Researcher: The target is a Sel1 repeat family protein from Hypericibacter.

Target sequence: MIGRAARHLPKLALALACAGALAAASPAHAGFDEGMAFYNKGDYFRALSELKPEAEAGNPLAQVQVAGIYQYGLVGAANYAEAIKWYKKAAAVGNADALLGLGVMYNLGQGVPQDKVESVKWLTLAADRLPQGPDRNRVLTALDTMKEQMSDEELARARKLVADWKPGQP

Starting binder sequence: MTEREKRLEKYKKIYKFAEKELKKLKKLLEKNPDDINLIAGVIRLERLKKLYEEYIEEYEEEEEEE

Modeller: All structures and binding outcomes here are computed predictions, not measurements.

Researcher: Does Arg4Gly/Phe17Tyr/Leu48Glu/Tyr55Asp in the binder strengthen binding?

Modeller: No, predicted binding stays about the same. In a shifted pose, binder position 17 keeps target Asn40 but loses Tyr39, position 48 keeps target Met36 but loses Phe32, and position 55 leaves target His29. Position 4 has no lasting contact either way. These losses seem tolerable, and the starting design remains the parent sequence, meaning the best so far.

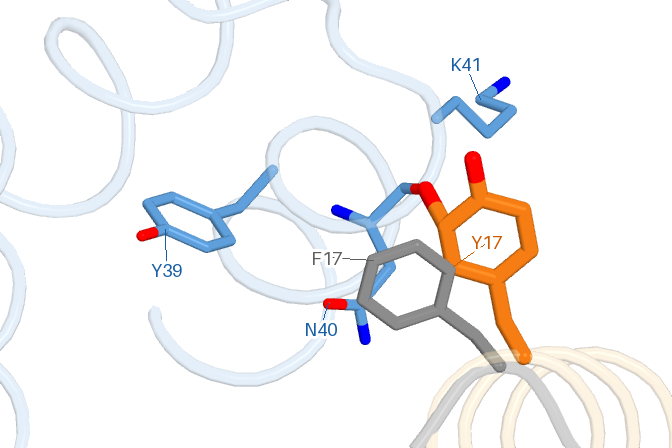
Phe17Tyr beside target Tyr39, Asn40 and Lys41, with the old side chain gray, the new one orange and target residues blue. Only one of the repeated predictions is pictured each time, with dashes for its possible hydrogen bonds; the text goes by what most predictions agree on, which may be fewer bonds.

Researcher: Tell me whether the Ile36His/Ala40Leu/Glu62Ile mutant gains or loses affinity.

Modeller: It loses predicted affinity, and it cannot be placed reliably. In the parent sequence, Ile36 rests against target Val104, Asn107 and Leu123, Ala40 grazes target Leu100 and Val104, and Glu62 makes no steady contact. A polar histidine or a bulkier leucine may suit that largely hydrophobic patch poorly.

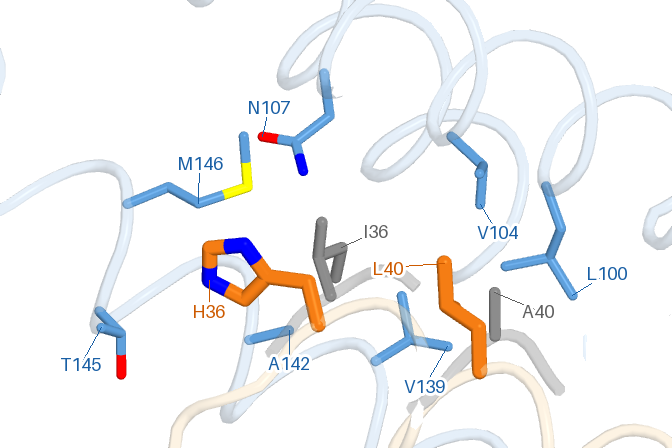
Ile36His/Ala40Leu near target Leu100, Val104 and Asn107.

Researcher: Does Ile39Lys/Arg44Tyr/Arg47Tyr/Tyr52Arg disrupt association with the target?

Modeller: Yes, predicted association is severely disrupted, with no trustworthy pose. The swaps replace binder Ile39 against target Arg138, Arg44 with its hydrogen bonds to target Tyr87 and the Val64 backbone, Arg47 with its salt bridge to target Asp97, and Tyr52 against target Phe32 and Asp33. No single swap can be blamed.

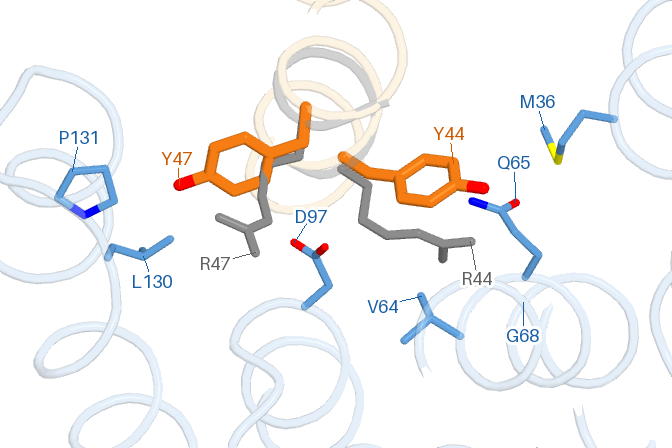
Arg44Tyr/Arg47Tyr laid onto the earlier design's pose, near target Val64, Asp97 and Leu130.

Researcher: Any binding penalty from Lys10Met/Ile43Val/Leu51Tyr?

Modeller: None; it's a predicted bonus, and this becomes the parent sequence. Binder Tyr51 settles against target Phe32 and Leu61, which leucine only brushed, so the larger ring may fill that space better. Binder Val43 retains target Leu100, Leu130 and Asp135, while Met10 stays on target Asp33 and Ala37 without lysine's salt bridge to Glu34. The pose also moves, so the credit is uncertain.

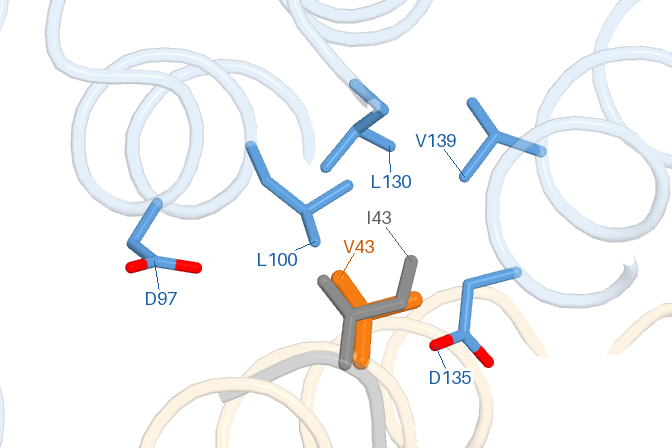
Ile43Val among target Leu100, Leu130 and Asp135.

Researcher: Imagine a binder differing from the parent sequence only by Lys26Glu/Asn37Glu. How would its affinity compare?

Modeller: Higher affinity is predicted, and both swaps carry forward. Binder Lys26 sat near target Arg138, so replacing it plausibly relieves repulsion, although Glu26 finds no stable partner. Binder Glu37 preserves the hydrogen bond to target Tyr72 and the contact with Val104, and adds packing against that tyrosine.

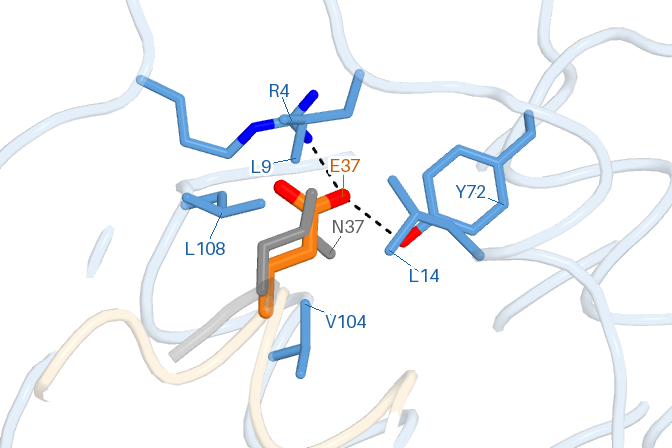
Asn37Glu beside target Tyr72, Val104 and Leu108.

Researcher: State how Tyr11His/Asp35Asn/Glu46Lys/Arg47Thr alters the interaction.

Modeller: The modelled interaction is enhanced, making this the parent sequence. Binder Lys46 forms a salt bridge with target Asp135, where glutamate put acid against acid, which may outweigh its closeness to target Arg138. Binder Thr47 trades a salt bridge for a hydrogen bond to target Asp97, His11 keeps the hydrogen bond to target Asp33, and loop position 35 stays unengaged. As the pose adjusts, binder Arg7 pairs with target Glu34.

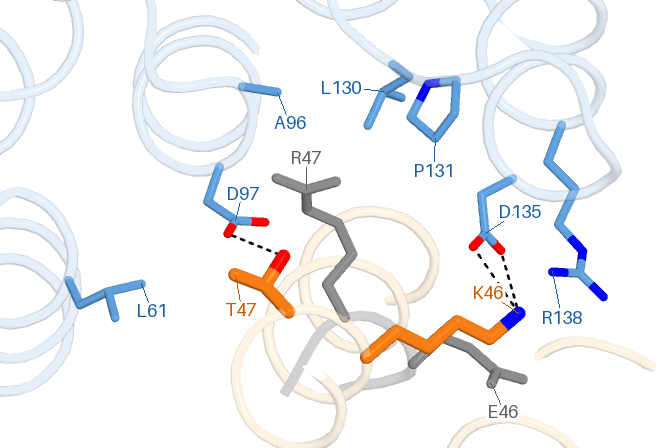
Glu46Lys/Arg47Thr near target Asp97, Asp135 and Arg138.

Researcher: Does Met10Pro/Ile14Leu/Phe17Ala/Asp34Gln strengthen binding?

Modeller: No, computed binding is about the same, so the parent sequence stays. Binder position 10 lets go of target Asp33 and Ala37, and binder Arg7 loses its salt bridges. Possibly in compensation, Leu14 reaches target Ala37 and Gln34 reaches target Thr141. Ala17 still meets target Asn40, suggesting that a ring is unnecessary there.

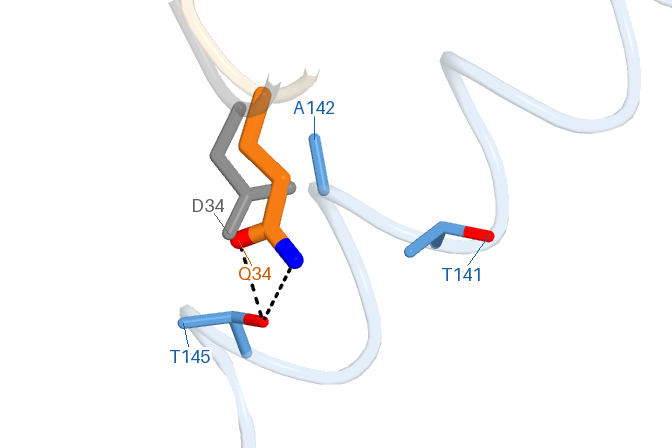
Asp34Gln beside target Thr141, Ala142 and Thr145.

Researcher: Tell me whether Lys13His/Ile36Phe/Tyr51Val gains or loses affinity.

Modeller: Neither; predicted affinity is essentially unchanged. Binder Phe36 keeps target Leu123 and exchanges Val104 and Asn107 for the hydrophobic Val139, Ala142 and Leu143. Binder Val51 gives up most of tyrosine's packing, and position 13 still only skims target Asn40. A gain at 36 could be masking a loss at 51.

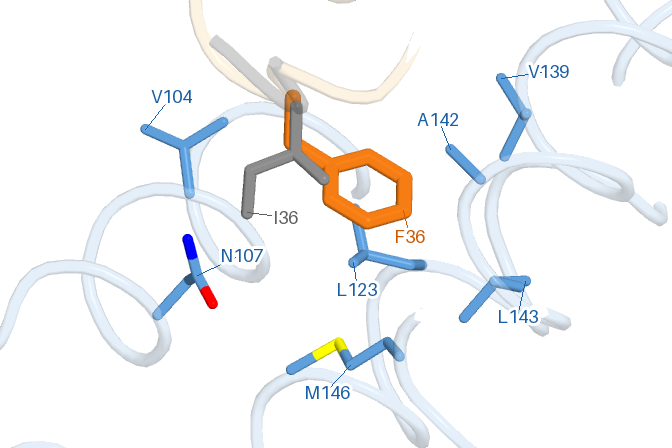
Ile36Phe among target Leu123, Val139, Ala142 and Leu143.

Researcher: Does Ile14Val/Asp34Trp/Ile36Val disrupt association?

Modeller: Yes, it is predicted to. Binder Trp34 lies against target Thr141 but loses aspartate's hydrogen bond to target Thr145, and the shorter Val14 hardly reaches target Met36. Binder Val36 keeps the same neighbours with less bulk. Thinner packing and the missing bond may both contribute.

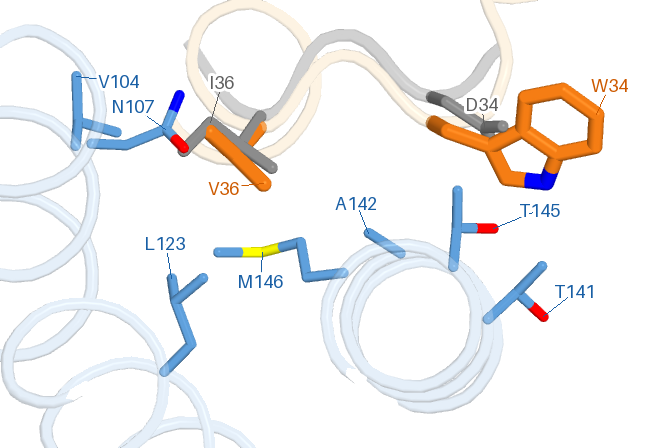
Asp34Trp/Ile36Val near target Val104, Leu123, Thr141 and Thr145.

Researcher: Any binding penalty from Ala40Leu/Tyr51Pro?

Modeller: Yes, a large predicted penalty. Binder position 51 leaves target Phe32 and Leu61, and proline may distort the second helix. Binder Leu40 adds contact with target Val104, but its bulk could force the partners out of register. The pose shifts, and hydrogen bonds from binder His11 to target Asp33 and binder Asp34 to target Thr145 disappear.

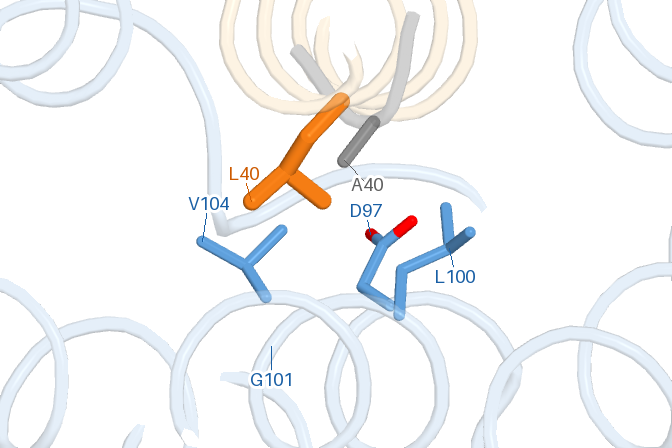
Ala40Leu beside target Leu100, Gly101 and Val104.

Researcher: Imagine the parent sequence with only Asp34Tyr/Ile36Met/Ala40Gly/Glu46Lys's lysine changed as Lys46Pro. How would affinity compare?

Modeller: Far lower affinity is expected, and no dependable pose emerges. The swaps remove the side chains bonding to target Thr145 and Asp135 and alter those facing target Leu100 and Val104. Glycine and proline may also destabilize the binder's second helix.

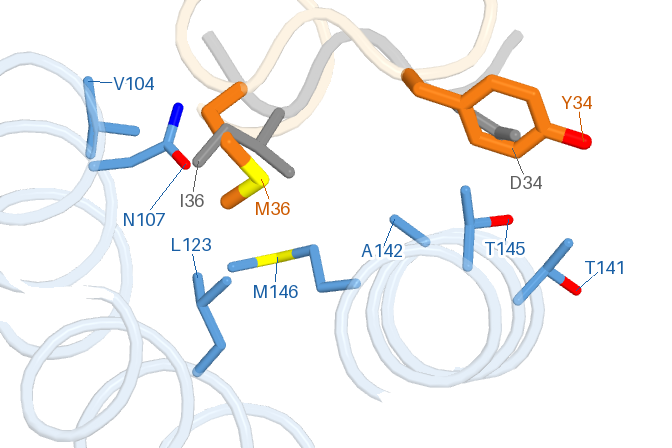
Asp34Tyr/Ile36Met laid onto the earlier design's pose, near target Val104, Leu123 and Thr145.

Researcher: State how Val43Trp/Arg44Met alters the interaction.

Modeller: The computed interaction is diminished. Binder Trp43 touches more of the target, adding Leu130, Pro131 and a hydrogen bond to Asp97. However, binder Met44 lacks arginine's hydrogen bonds to target Tyr87 and Asp97, and the pose moves. Crowding at 43 or lost polarity at 44 could outweigh the extra contacts.

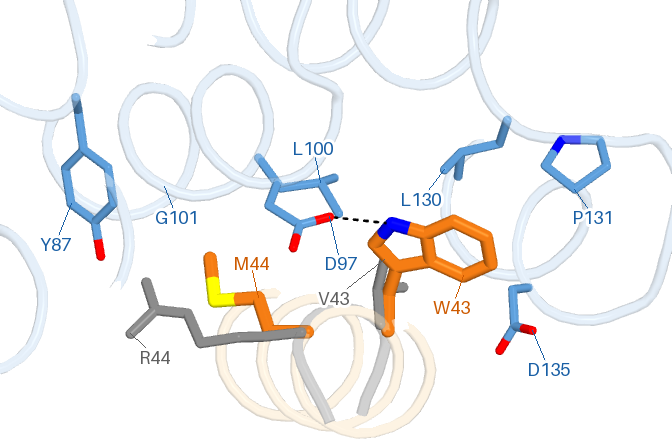
Val43Trp/Arg44Met near target Tyr87, Asp97, Leu100 and Leu130.

Researcher: Does Ile14Tyr/Ile36Glu strengthen binding?

Modeller: No, predicted binding gets weaker. Binder Glu36 hydrogen-bonds to target Asn107 but abandons Val104 and Leu123, hydrophobic residues that probably make poor company for a charge. Binder Tyr14 moves from target Met36 to Ala37 and Asn40, and binder Tyr52 loses hold of target Asp33.

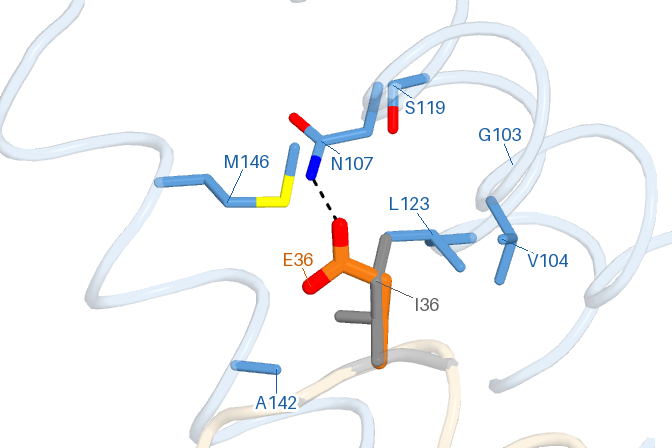
Ile36Glu among target Val104, Asn107 and Leu123.

Researcher: Tell me whether Arg7Val/Met10Pro/Leu29Ile/Arg44Asn gains or loses affinity.

Modeller: It loses affinity in the prediction. Binder Val7 cannot form arginine's salt bridges to target Asp33 and Glu34, Pro10 disengages, and Asn44 misses the hydrogen bond to target Tyr87. Ile29 still meets target Arg138. An earlier mutant tolerates Pro10 and the loss of those bridges, so the cost may come from the combination.

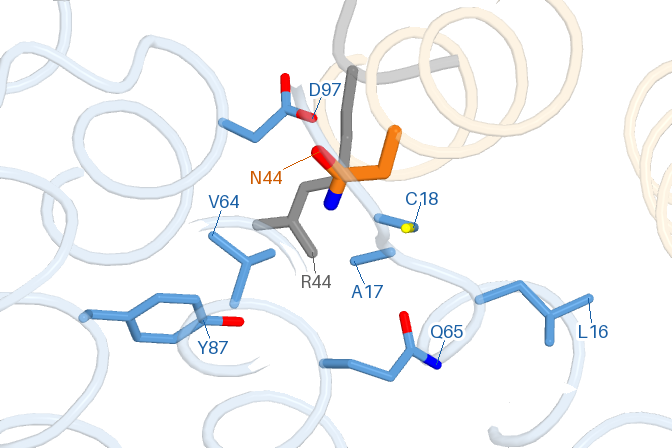
Arg44Asn near target Ala17, Val64, Tyr87 and Asp97.

Researcher: Does Ile36Val/Glu37Asn/Ala40Gly/Tyr51Leu disrupt association?

Modeller: Yes, modelled association is badly disrupted. Binder Leu51 loses target Phe32 and Leu61, and Gly40 scarcely reaches target Leu100, while Val36 and Asn37 keep their partners. Since the mutant with Val51 holds up, the missing ring may not explain everything. Glycine loosening the helix is another plausible contributor.

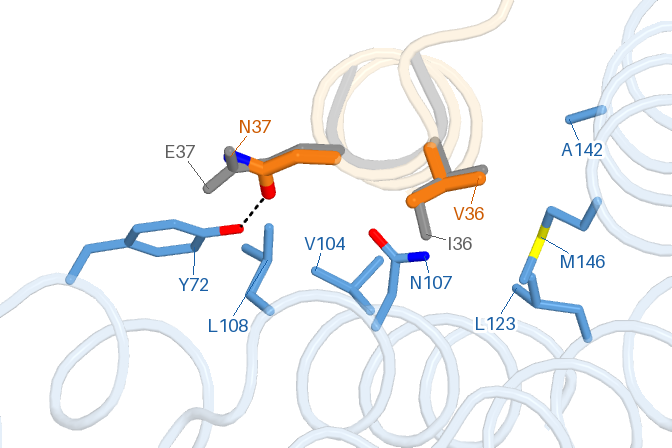
Ile36Val/Glu37Asn near target Tyr72, Val104, Asn107 and Leu123.

Researcher: Any binding penalty from Ile14Thr/Phe17Leu/Ile36Met/Arg44Gln?

Modeller: Yes, a penalty is predicted. Binder Thr14 exchanges packing on target Met36 for a hydrogen bond to Asn40, which binder Leu17 also touches. Met36 slides from target Val104 and Asn107 toward Ala142, and Gln44 holds target Asp97 but loses Val64 and Tyr87. The cost may lie in reduced packing across both helices.

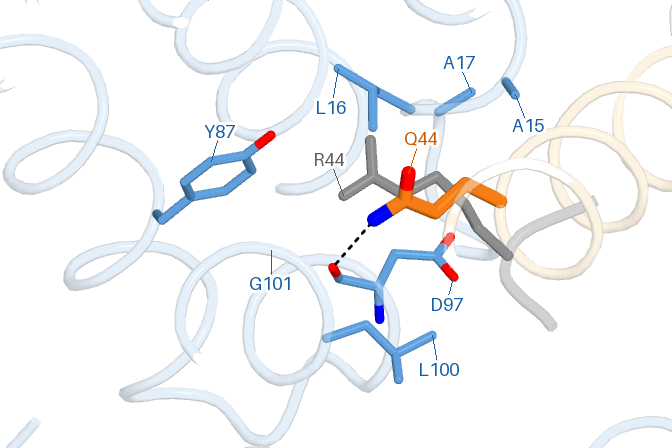
Arg44Gln beside target Tyr87, Asp97 and Leu100.

Researcher: Imagine only Phe17Lys/Arg44Asn added to the parent sequence. How would affinity compare?

Modeller: Predicted affinity is comparable, so neither swap is kept. Binder Lys17 still lies against target Asn40, and Asn44 here hydrogen-bonds to target Gln65 and Asp97. Arginine therefore seems replaceable in some settings, when a polar substitute finds bonds of its own.

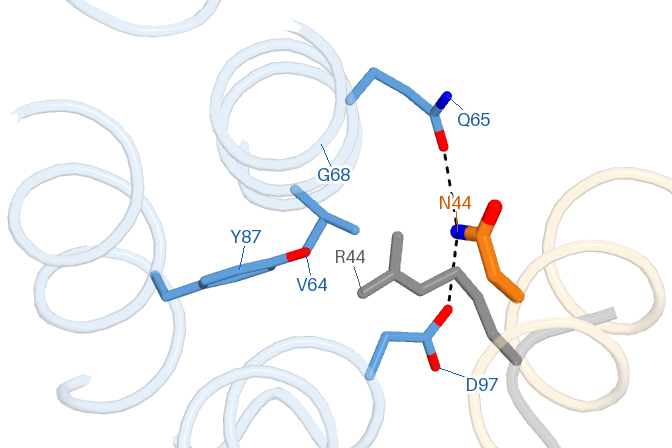
Arg44Asn near target Gln65, Tyr87 and Asp97.

Researcher: State how Phe17Tyr/Glu37Leu alters the interaction.

Modeller: It leaves the modelled interaction much as it was. Binder Leu37 stays against target Tyr72 but loses the hydrogen bond and the contact with target Val104. Binder Tyr17 picks up target Tyr39, and in the shifted pose binder Tyr51 bonds to target His29, perhaps balancing those losses.

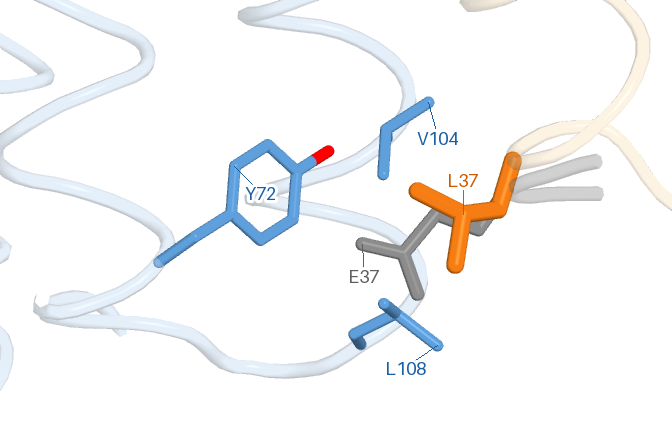
Glu37Leu beside target Tyr72, Val104 and Leu108.

Researcher: Does Asp34Thr/Tyr52Phe strengthen binding?

Modeller: Yes, it strengthens predicted binding, and both swaps are kept. Binder Phe52 gives up its hydrogen bond to target Asp33 but adds Met36 to its packing on Phe32 and Asp33, while binder Tyr51 takes up a bond to that aspartate. In the loop, Thr34 trades the bond to target Thr145 for packing against Thr141 and Ala142. A closer fit at either site could explain the gain.

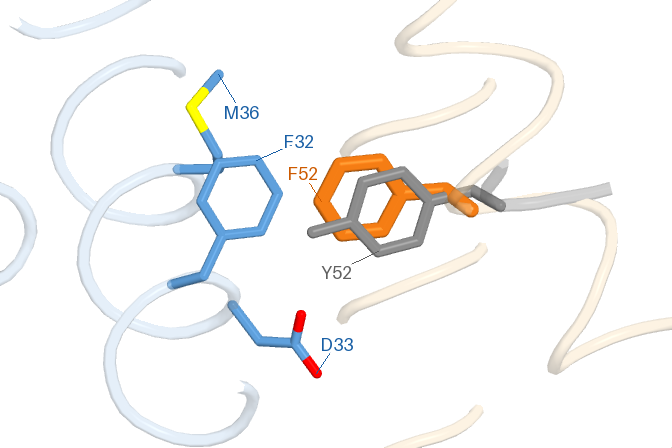
Tyr52Phe beside target Phe32, Asp33 and Met36, with the old binder laid onto the new pose.

Researcher: Which design is best overall?

Modeller: That last mutant, which is predicted to bind far better than the start and has a confidently modelled interface. It carries Lys10Met/Tyr11His/Lys26Glu/Asp34Thr/Asp35Asn/Asn37Glu/Ile43Val/Glu46Lys/Arg47Thr/Leu51Tyr/Tyr52Phe.

Final sequence: MTEREKRLEMHKKIYKFAEKELKKLEKLLEKNPTNIELIAGVVRLKTLKKYFEEYIEEYEEEEEEE

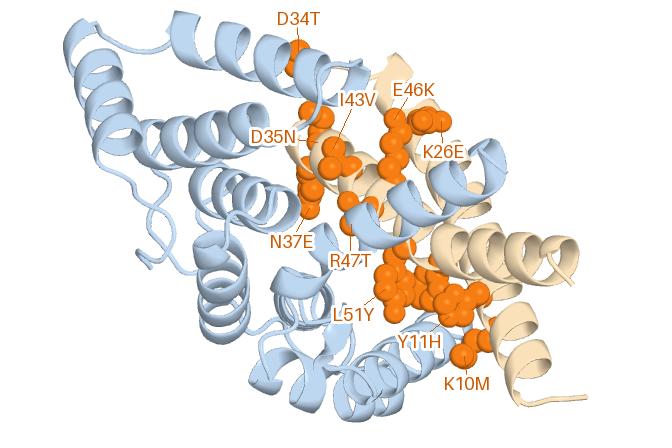
The final complex, with the target pale blue, the binder pale orange and side chains that differ from the start as orange spheres.

Researcher: What does this target want from a binder?

Modeller: The swaps come in groups, so individual preferences are inferences. The predictions favor hydrophobic packing along the binder's second helix: isoleucine or perhaps phenylalanine at 36 near target Leu123, compact Ala40 and Val43 against target Leu100, and aromatics at 51 and 52 over target Phe32. On the first helix, isoleucine or leucine at 14 suits target Met36, while position 17 is permissive. Threonine fits the loop at 34.

They also favor hydrogen bonding from 44 and 47 around target Asp97, glutamate at 37 by target Tyr72, and polar partners for target Asp33 at 7, 11 and 51. Charges appear best matched with lysine at 46 beside target Asp135 and no positive charge at 26 near target Arg138. The predictions argue against a charge at 36, leucine at 40, tryptophan at 43 paired with a nonpolar 44, and glycine or proline within the second helix.